Side-chain substitutions in a minibinder against a DUF1905 domain

The target is a DUF1905 domain-containing protein from the Rhizobiaceae, and the chain used here may be a single domain of it.

Target sequence: MSATGQVIRFEAEVIRFDGAGGWHAVFLPDDAASEARFFGRPNALGSIAVIVDVNTSSARTSLFPDKQRQSFLLPLNARLRKDAEITAGDRIAVVLTLID

The binder is a minibinder of 94 residues.

Starting sequence: STEAEKRAEKMLADILKEKFKELIIEIKAIAYMAPEDEEDEEIVREIEESFDYVENVRDLINILEKLKKFMESKDKEEAKKAEKIIKELKKVIN

This is the structural model for those sequences.
């Protein structure tokens, strides 16, 4: 599936969740979340496929709706975090490319 | 089966997918956080894409079994949540 070409850029703080693997994510700030809602093509479960770029590292992942914050959660998997040298509490610059 | 039966089977699967949607989304979000390499990433992506091609309840069960299996070594709590959904779905098809 080709990317739509729509690009969303934002900064966000990396949050560590309690759990077996020490899971990490960012939440989209309001403007970025609005762009994702407007331009994104959610699947049947409401998630939006994206390519995430942080520094020189890239991964295909999805934005997951977060009803509580009225935003999206962007997962940061262990491979991406290792490659981009991301740790909890970091403020990172994120580039998302929406894909169909 | 007939075309009418196939549509009914898909409708039931879609209803059950919607019933468990929020819990499935939670498990999938954590599954996307778990990959340690690109092979893991591909497994999660394949599981995610499979949800778009569910034609009956058995398909939905099979996808959740794959999700549970992936999560067993990554996050046992999430694997248990997937198992709980699977057990409920199996009651529907006997």
């Amino acid at each position: 599936m080709s990317a739509t070409g729509q690009v969303i850029r934002f900064e966000a703080e990396v949050i560590r969740f309690d759990g077996a693997g020490g899971w990490h994510a960012v939440f989209l700030p309001d403007d970025a979340a609005s762009e994702a809602r407007f331009f994104g093509r959610p699947n049947a479960l409401g998630s939006i496929a994206v390519i995430v770029d942080v520094n020189t590292s890239s991964a295909r992942t999805s934005l997951f709706p977060d009803k509580q914050r009225q935003s999206f959660l962007l997962p940061l998997n262990a491979r991406l975090r290792k490659d981009a040298e991301i740790t909890a509490g970091d403020r990172i610059a994120v580039v998302l490319t929406l894909i169909d | 089966s007939t075309e009418a039966e196939k549509r009914a089977e898909k409708m039931l699967a879609d209803i059950l997918k919607e019933k468990f949607k929020e819990l499935i989304i939670e498990i999938k979000a954590i599954a996307y956080m778990a990959p340690e390499d690109e092979e893991d990433e591909e497994i999660v992506r394949e599981i995610e894409e499979s949800f778009d091609y569910v034609e009956n309840v058995r398909d939905l069960i099979n996808i959740l079994e794959k999700l549970k299996k992936f999560m067993e070594s990554k996050d046992k709590e999430e694997a248990k949540k997937a198992e709980k959904i699977i057990k409920e779905l199996k009651k529907v098809i006997n």

The site on the target is built mainly from strands and loops. It offers nonpolar side chains in Phe17, Trp23, Leu45, Phe64, Leu73 and Pro75, neutral polar ones in Asn43, Ser47, Ser62 and Asn77, and positive charges in Arg60, Lys67 and Arg79. The binder meets it chiefly with its first two helices and the loop between them.

All structures and effects described here come from computed predictions, not measurements. Each round makes one or more substitutions in the incumbent, the best design so far, and compares the variant with it.

Round 1 tests Asp37Glu, in the binder's connecting loop, and the variant is predicted to bind about as strongly as the incumbent. Aspartate only grazes the target's Arg79, and glutamate, with the same charge and one more methylene, does no more. The starting design remains the incumbent.

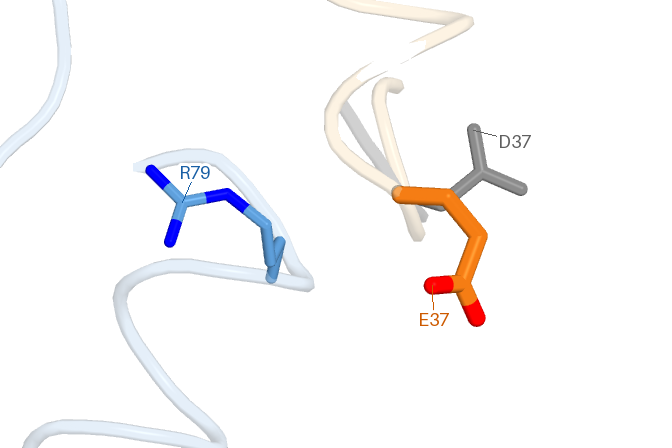
Asp37Glu beside the target's Arg79, with the old side chain in gray, the new one in orange and target residues in blue. Only one of the repeated predictions is pictured each time, with dashes for its possible hydrogen bonds; the discussion ignores those that don't recur across predictions.

Round 2 makes Pro35Ala in the same loop, and the computed verdict on binding is favorable. Proline rests on the target's Asn77, with backbone hydrogen bonds to Ala78 and Arg79, whereas alanine only brushes Asn77 and Ala78. Elsewhere, the binder's Tyr32 and Glu48 lose contacts with the target's Ser62 and Ser47 respectively, while the binder's Ile25 gains packing on the target's Phe64 and Pro65. Removing the rigid ring may let the first helix settle better on that nonpolar surface. Ala35 is carried forward.

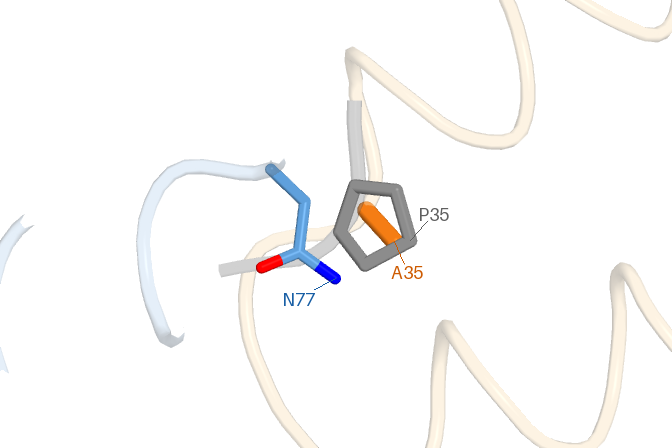
Pro35Ala with the target's Asn77.

Round 3 swaps in Glu22Leu and Ile30Arg, both in the first helix, and is expected to leave a far weaker binder. Leucine cannot keep glutamate's salt bridge to the target's Lys67 and makes no lasting contact. Arginine still lies against the target's Trp23, but puts a charge where isoleucine offers only hydrocarbon. Either change could be costly, and new polar contacts from the binder's Glu48 and Glu49 do not compensate. Both substitutions are dropped.

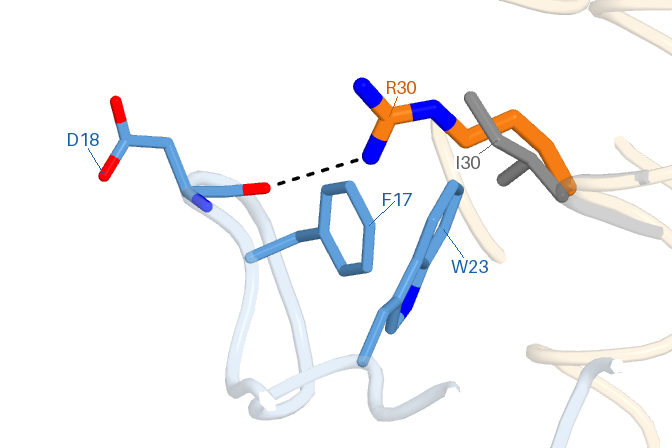
Ile30Arg with the target's Phe17, Asp18 and Trp23.

Round 4 pairs Lys17Arg with Glu22Asp in the first helix, and the prediction is that they strengthen binding. Arginine packs against the target's Leu45 as lysine does. The shorter aspartate keeps the salt bridge to the target's Lys67 but packs less against it. These contacts do not explain the gain, and neither substitution can be credited alone. Both enter the incumbent.

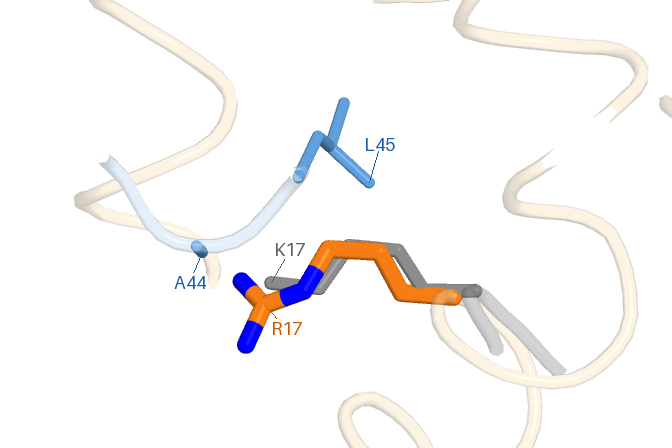
Lys17Arg with the target's Ala44 and Leu45.

Round 5 tries Glu48Ile in the second helix, which probably leaves the binder holding the target far less tightly. Glutamate hydrogen bonds to the target's Asn43, while the isoleucine variant cannot be placed on the target with confidence. A branched hydrocarbon forms no side-chain hydrogen bonds, so it plausibly suits this polar patch poorly. Glu48 stays.

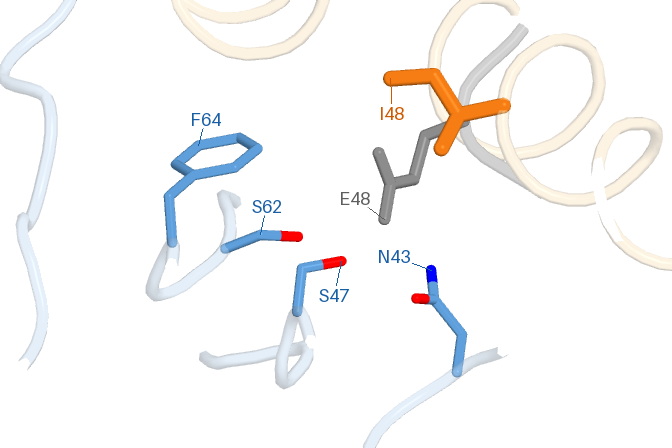
Glu48Ile with the target's Asn43, Ser47, Ser62 and Phe64.

Round 6 assesses Arg17Phe with Met33Ser, both in the first helix, and the variant is modelled as binding far less strongly than the incumbent. Phenylalanine keeps the contact with the target's Leu45 and adds Ala44. Methionine reaches the target's Phe17, Trp23, His24, Leu73 and Pro75, but serine retains only the packing on Trp23, with hydrogen bonds to the backbone of His24 and Ala78. The binder's Ala34 and Asp75 also lose the target's Trp23, and its Glu38 loses a salt bridge to the target's Arg79. Emptying the nonpolar cluster is the likelier cause, though it is not tested separately. The pair is discarded.

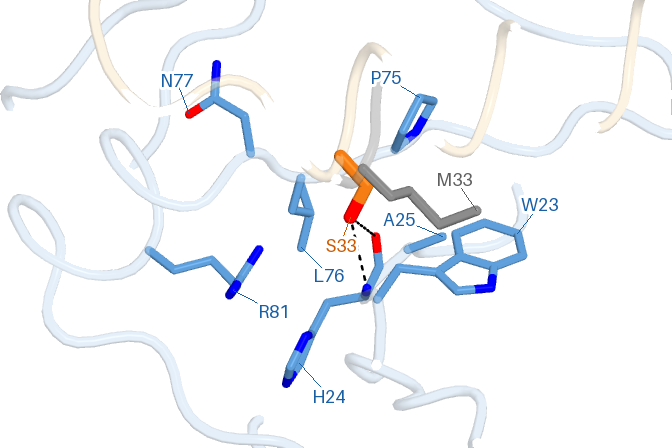
Met33Ser with the target's Trp23, His24, Ala25, Pro75, Leu76, Asn77 and Arg81.

Round 7 looks at Glu48Arg, and the predicted effect on binding is favorable. In place of glutamate's hydrogen bond to the target's Asn43, arginine bonds to the target's Ser62 and to both the side chain and backbone of Ser47, and packs on Ala49 and Ser62. The binder's Tyr32 regains the target's Ser62, though its Lys28 leaves the target's Leu45. A long side chain tipped with hydrogen bond donors seems well matched to these oxygens. Arg48 is carried forward.

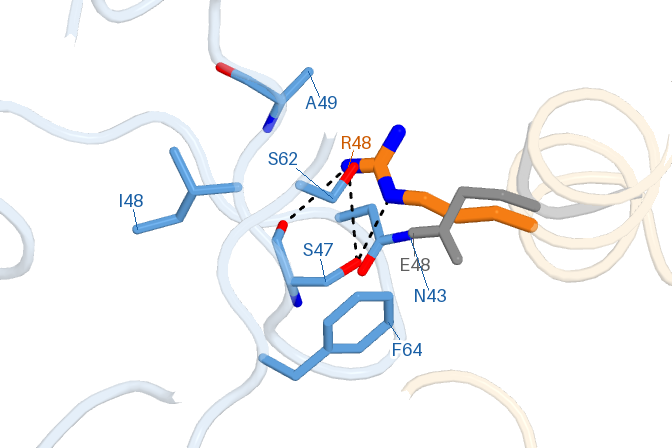
Glu48Arg with the target's Asn43, Ser47, Ile48, Ala49, Ser62 and Phe64.

Round 8 swaps in Ile30Thr, which is expected to make a much weaker binder. Isoleucine lies against the target's Trp23, and with threonine no reliable complex emerges. Threonine is also branched, but smaller and polar. Together with the arginine of round 3, this suggests that the indole ring favors a nonpolar partner here. Ile30 stays.

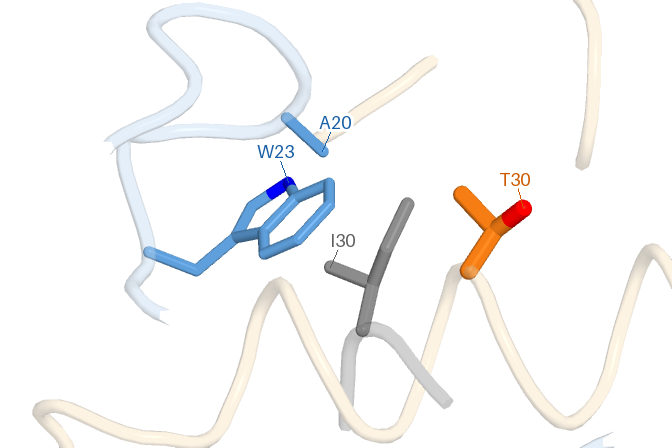
Ile30Thr with the target's Ala20 and Trp23.

Round 9 combines Lys21Leu, in the first helix, with Arg48Glu, and the calculation says that they greatly weaken binding. Leucine packs on the target's Leu45 just as lysine does. Glutamate hydrogen bonds to the target's Asn43 and Ser62 but gives up arginine's hold on Ser47 and Ala49. The binder's Tyr32 again loses the target's Ser62, while its Glu49 gains a salt bridge to the target's Arg60. Undoing round 7 probably explains part of the loss, and the leucine's share is unknown. Neither is kept.

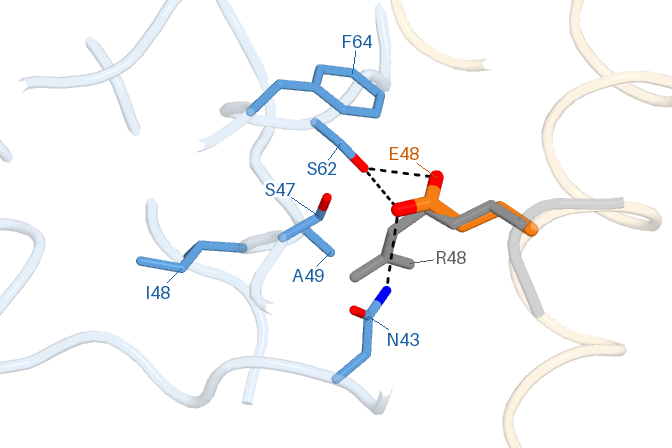
Arg48Glu with the target's Asn43, Ser47, Ile48, Ala49, Ser62 and Phe64.

Round 10 makes Asp22Thr and Glu41Lys, one in each of the two helices, and the binder is predicted to grip far less tightly. In the incumbent, Asp22 pairs with the target's Lys67, while Glu41 pairs with the target's Arg79 and hydrogen bonds to Asn77. The variant's position on the target is uncertain, so its contacts cannot be read. Removing both acids, and setting a lysine near an arginine, could well explain the result. Both acids stay.

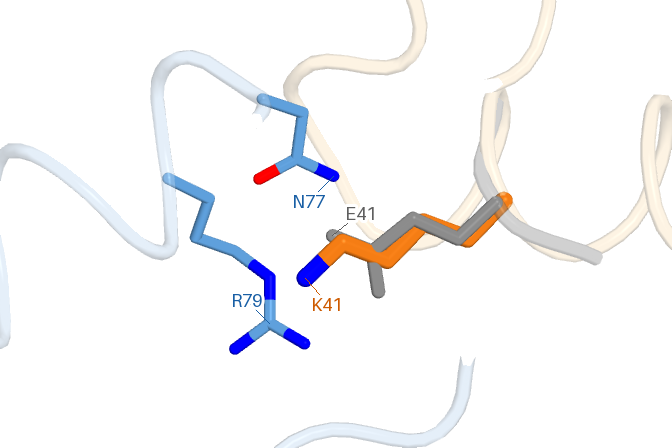
Glu41Lys with the target's Asn77 and Arg79, the variant laid onto the earlier design's pose.

Round 11 assesses Ile27Val in the first helix, and the variant is computed to bind far less strongly than the incumbent. Isoleucine has no steady contact with the target, yet removing one methylene leaves no dependable model of the complex. The contacts offer no explanation, although the residue may support the binder's own fold. Ile27 stays.

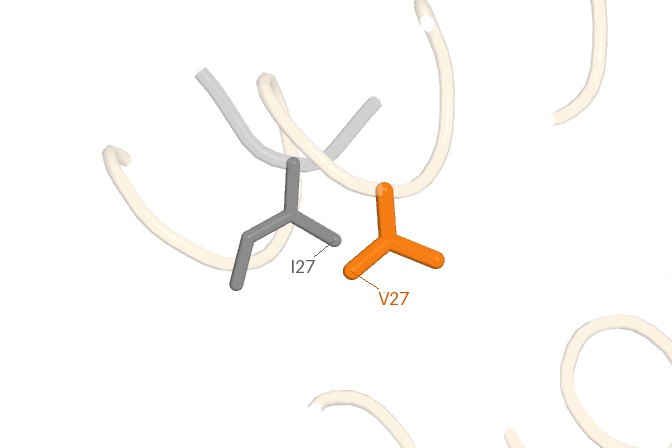
Ile27Val, with no target residue close enough to be drawn.

Round 12 looks at Asp22Glu with Asp40Glu, the latter in the second helix, and the computed verdict is strongly unfavorable. Asp22 forms its salt bridge with the target's Lys67, Asp40 has no regular target partner, and the variant cannot be docked with confidence. Both changes preserve charge, and the contacts do not account for so large an effect. The incumbent is unchanged.

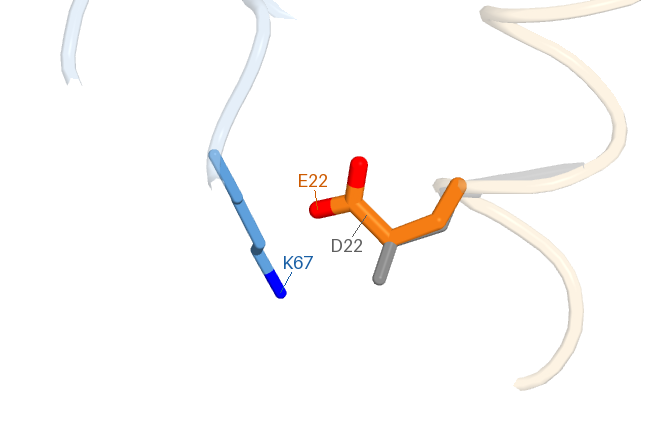
Asp22Glu with the target's Lys67, the variant laid onto the earlier design's pose.

Round 13 swaps in Asp37Asn, which is expected to leave a weaker binder. Both side chains merely skim the target's Arg79, and the binder's Arg48 loses its packing on the target's Ser62. Removing a negative charge near an arginine might cost something, but so marginal a contact is thin evidence. Asp37 stays.

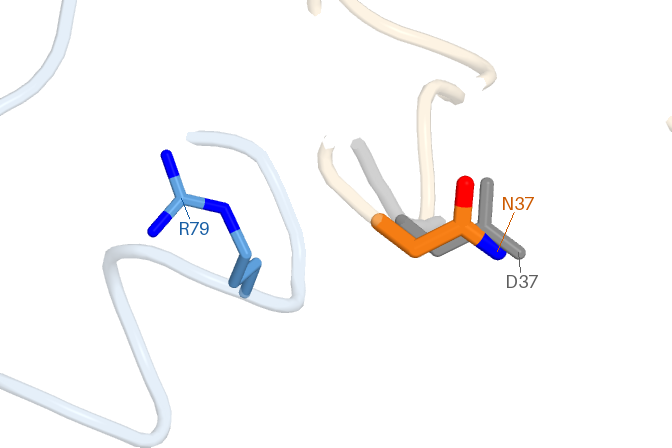
Asp37Asn with the target's Arg79.

Round 14 pairs Lys28Met in the first helix with Arg45Ile in the second, and the prediction is that they strengthen binding. Methionine packs on the target's Phe64 as lysine does, but without a charge. Isoleucine keeps the packing on the target's Arg60 and ends the close approach of two positive side chains. The binder's Arg48 gains packing and a hydrogen bond with the target's Asn43, and its Arg17 shifts from the target's Leu45 to Ala44. Shedding positive charge may be what helps, though the two effects cannot be separated. Both are carried forward.

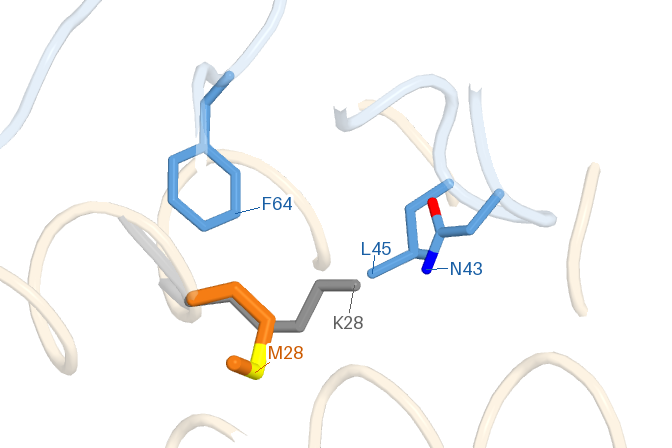
Lys28Met with the target's Asn43, Leu45 and Phe64.

Round 15 tries Arg48Lys and Glu49Asp in the second helix, which probably leave the binder holding the target just about as tightly. Lysine only grazes the target's Asn43, Ser47, Ala49 and Ser62, where arginine packs or hydrogen bonds, and aspartate loses glutamate's faint contact with the target's Arg60. Arginine's particular hydrogen bonds therefore seem dispensable here, and a long, positive side chain may be enough. The incumbent stands.

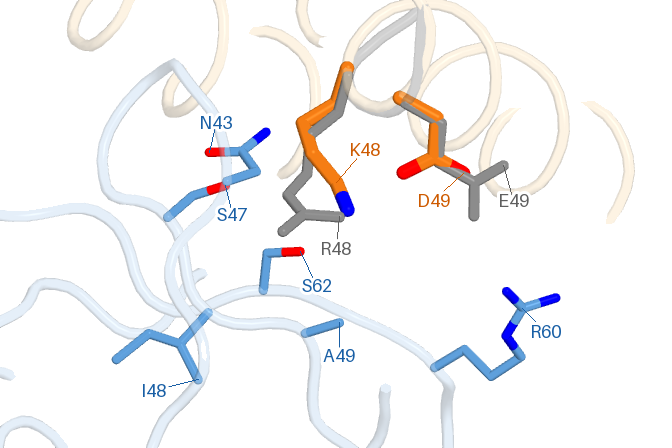
Arg48Lys and Glu49Asp with the target's Asn43, Ser47, Ile48, Ala49, Arg60 and Ser62.

Round 16 assesses Asp37Asn on the current incumbent, and the variant is predicted to bind about as strongly. Contact with the target's Arg79 is again marginal before and after. The same substitution is unfavorable in round 13, so any benefit of the charge appears modest or dependent on the surrounding sequence. Asp37 is retained.

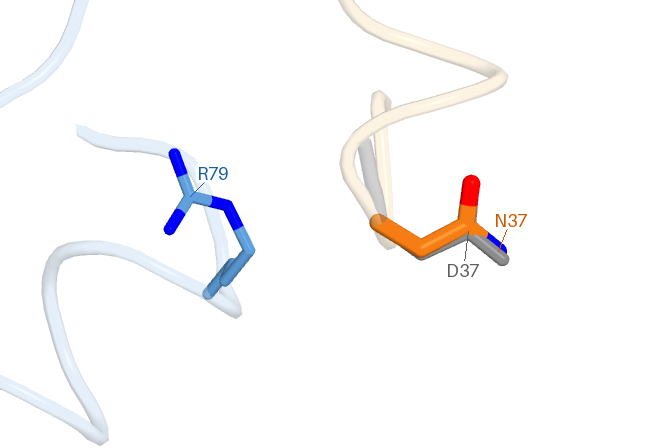
Asp37Asn beside the target's Arg79.

Round 17 looks at Ile45Leu with Phe51Met, both in the second helix, and the modelled verdict on binding is neutral. Leucine keeps isoleucine's contact with the target's Arg60 and adds Thr61, while methionine replaces phenylalanine against the target's Leu45. Both positions stay nonpolar, which may matter more than exact shape. Neither substitution is adopted.

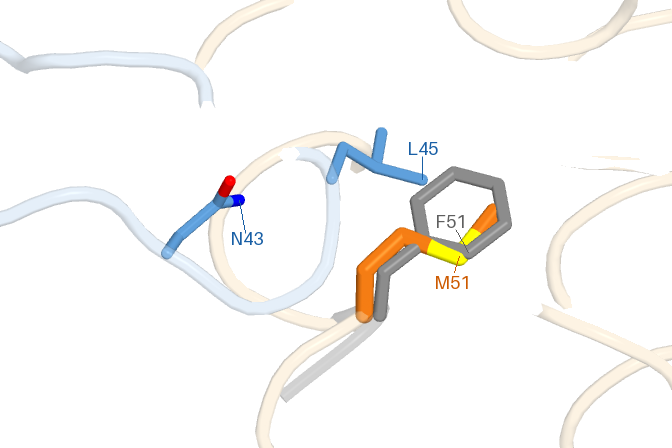
Phe51Met with the target's Asn43 and Leu45.

Round 18 swaps in Met28Ala, which is expected to leave an equally good binder. Even alanine's methyl group reaches the target's Phe64, so methionine's length seems to add little. This suggests that the gain in round 14 comes from losing the lysine, from the change at position 45, or from both. Met28 stays.

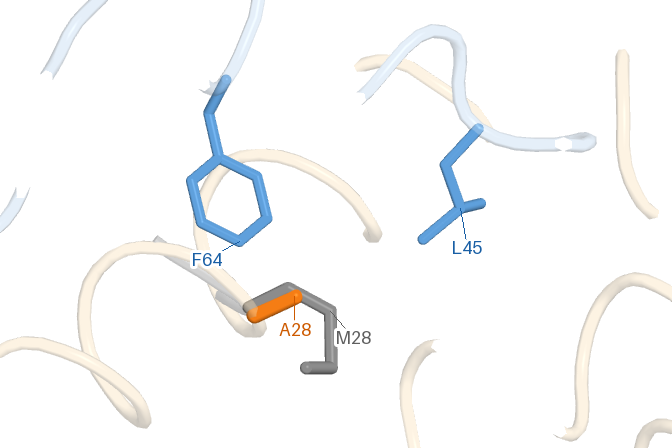
Met28Ala with the target's Leu45 and Phe64.

Round 19 makes Asp22Glu alone, and the calculation says that it leaves binding essentially unchanged. Either acid packs against the target's Lys67 and forms the salt bridge. The loss in round 12 may thus reflect Asp40Glu or the combination, although the incumbent has changed since then. Asp22 is retained.

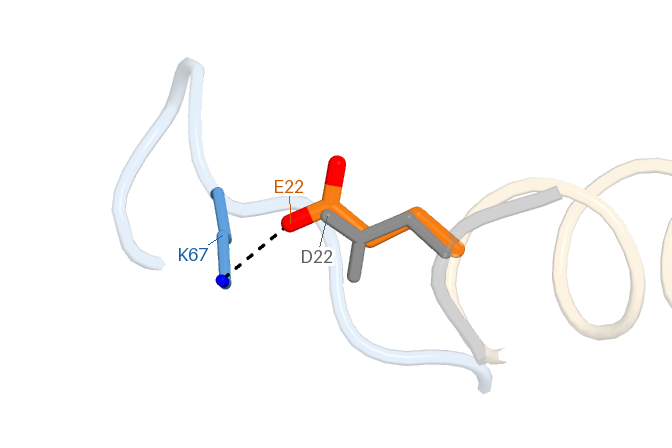
Asp22Glu with the target's Lys67.

The best design overall is the one from round 14, which differs from the start by Lys17Arg, Glu22Asp, Lys28Met, Pro35Ala, Arg45Ile and Glu48Arg. It is predicted to bind far better than the starting design, and its interface is modelled with confidence.

Final sequence: STEAEKRAEKMLADILREKFKDLIIEIMAIAYMAAEDEEDEEIVIEIRESFDYVENVRDLINILEKLKKFMESKDKEEAKKAEKIIKELKKVIN

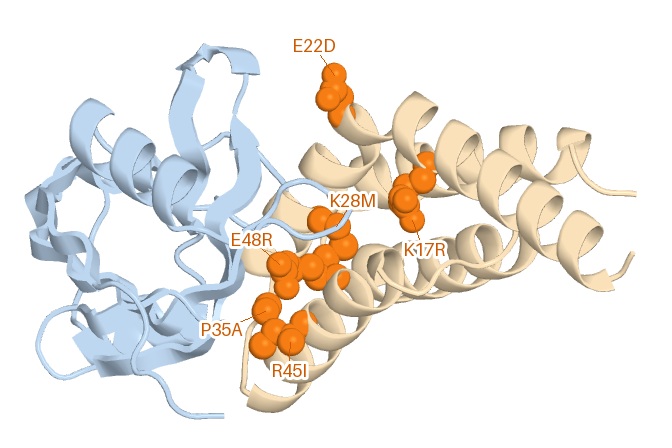
The whole final complex, with the target in pale blue, the binder in pale orange and the side chains that differ from the start as orange spheres.

For this target, the predictions favor a nonpolar face on the binder's first helix. Ile30 covers the target's Trp23, Met33 fills the cluster around the target's Phe17, Leu73 and Pro75, and Ile25 and Tyr32, neither of them varied, lie against the target's Phe64. Binder position 28 accepts methionine or alanine, and in the adjoining loop alanine is preferred to proline at position 35.

Around that face, the favored designs place an acid of either length at binder position 22 for the target's Lys67, and glutamate at 41 for its Asn77 and Arg79. They have an uncharged, nonpolar residue at 45 beside the target's Arg60, and another at 51 against its Leu45. At 48, facing the target's Asn43, Ser47 and Ser62, they favor arginine, with lysine apparently acceptable.

The predictions argue against threonine at binder position 30, isoleucine or a return to glutamate at 48, and shortening Ile27, even though it makes no steady target contact. On the less direct evidence of paired substitutions, they also discourage arginine at 30, serine at 33, removing the acids at 22 and 41, and lengthening Asp40.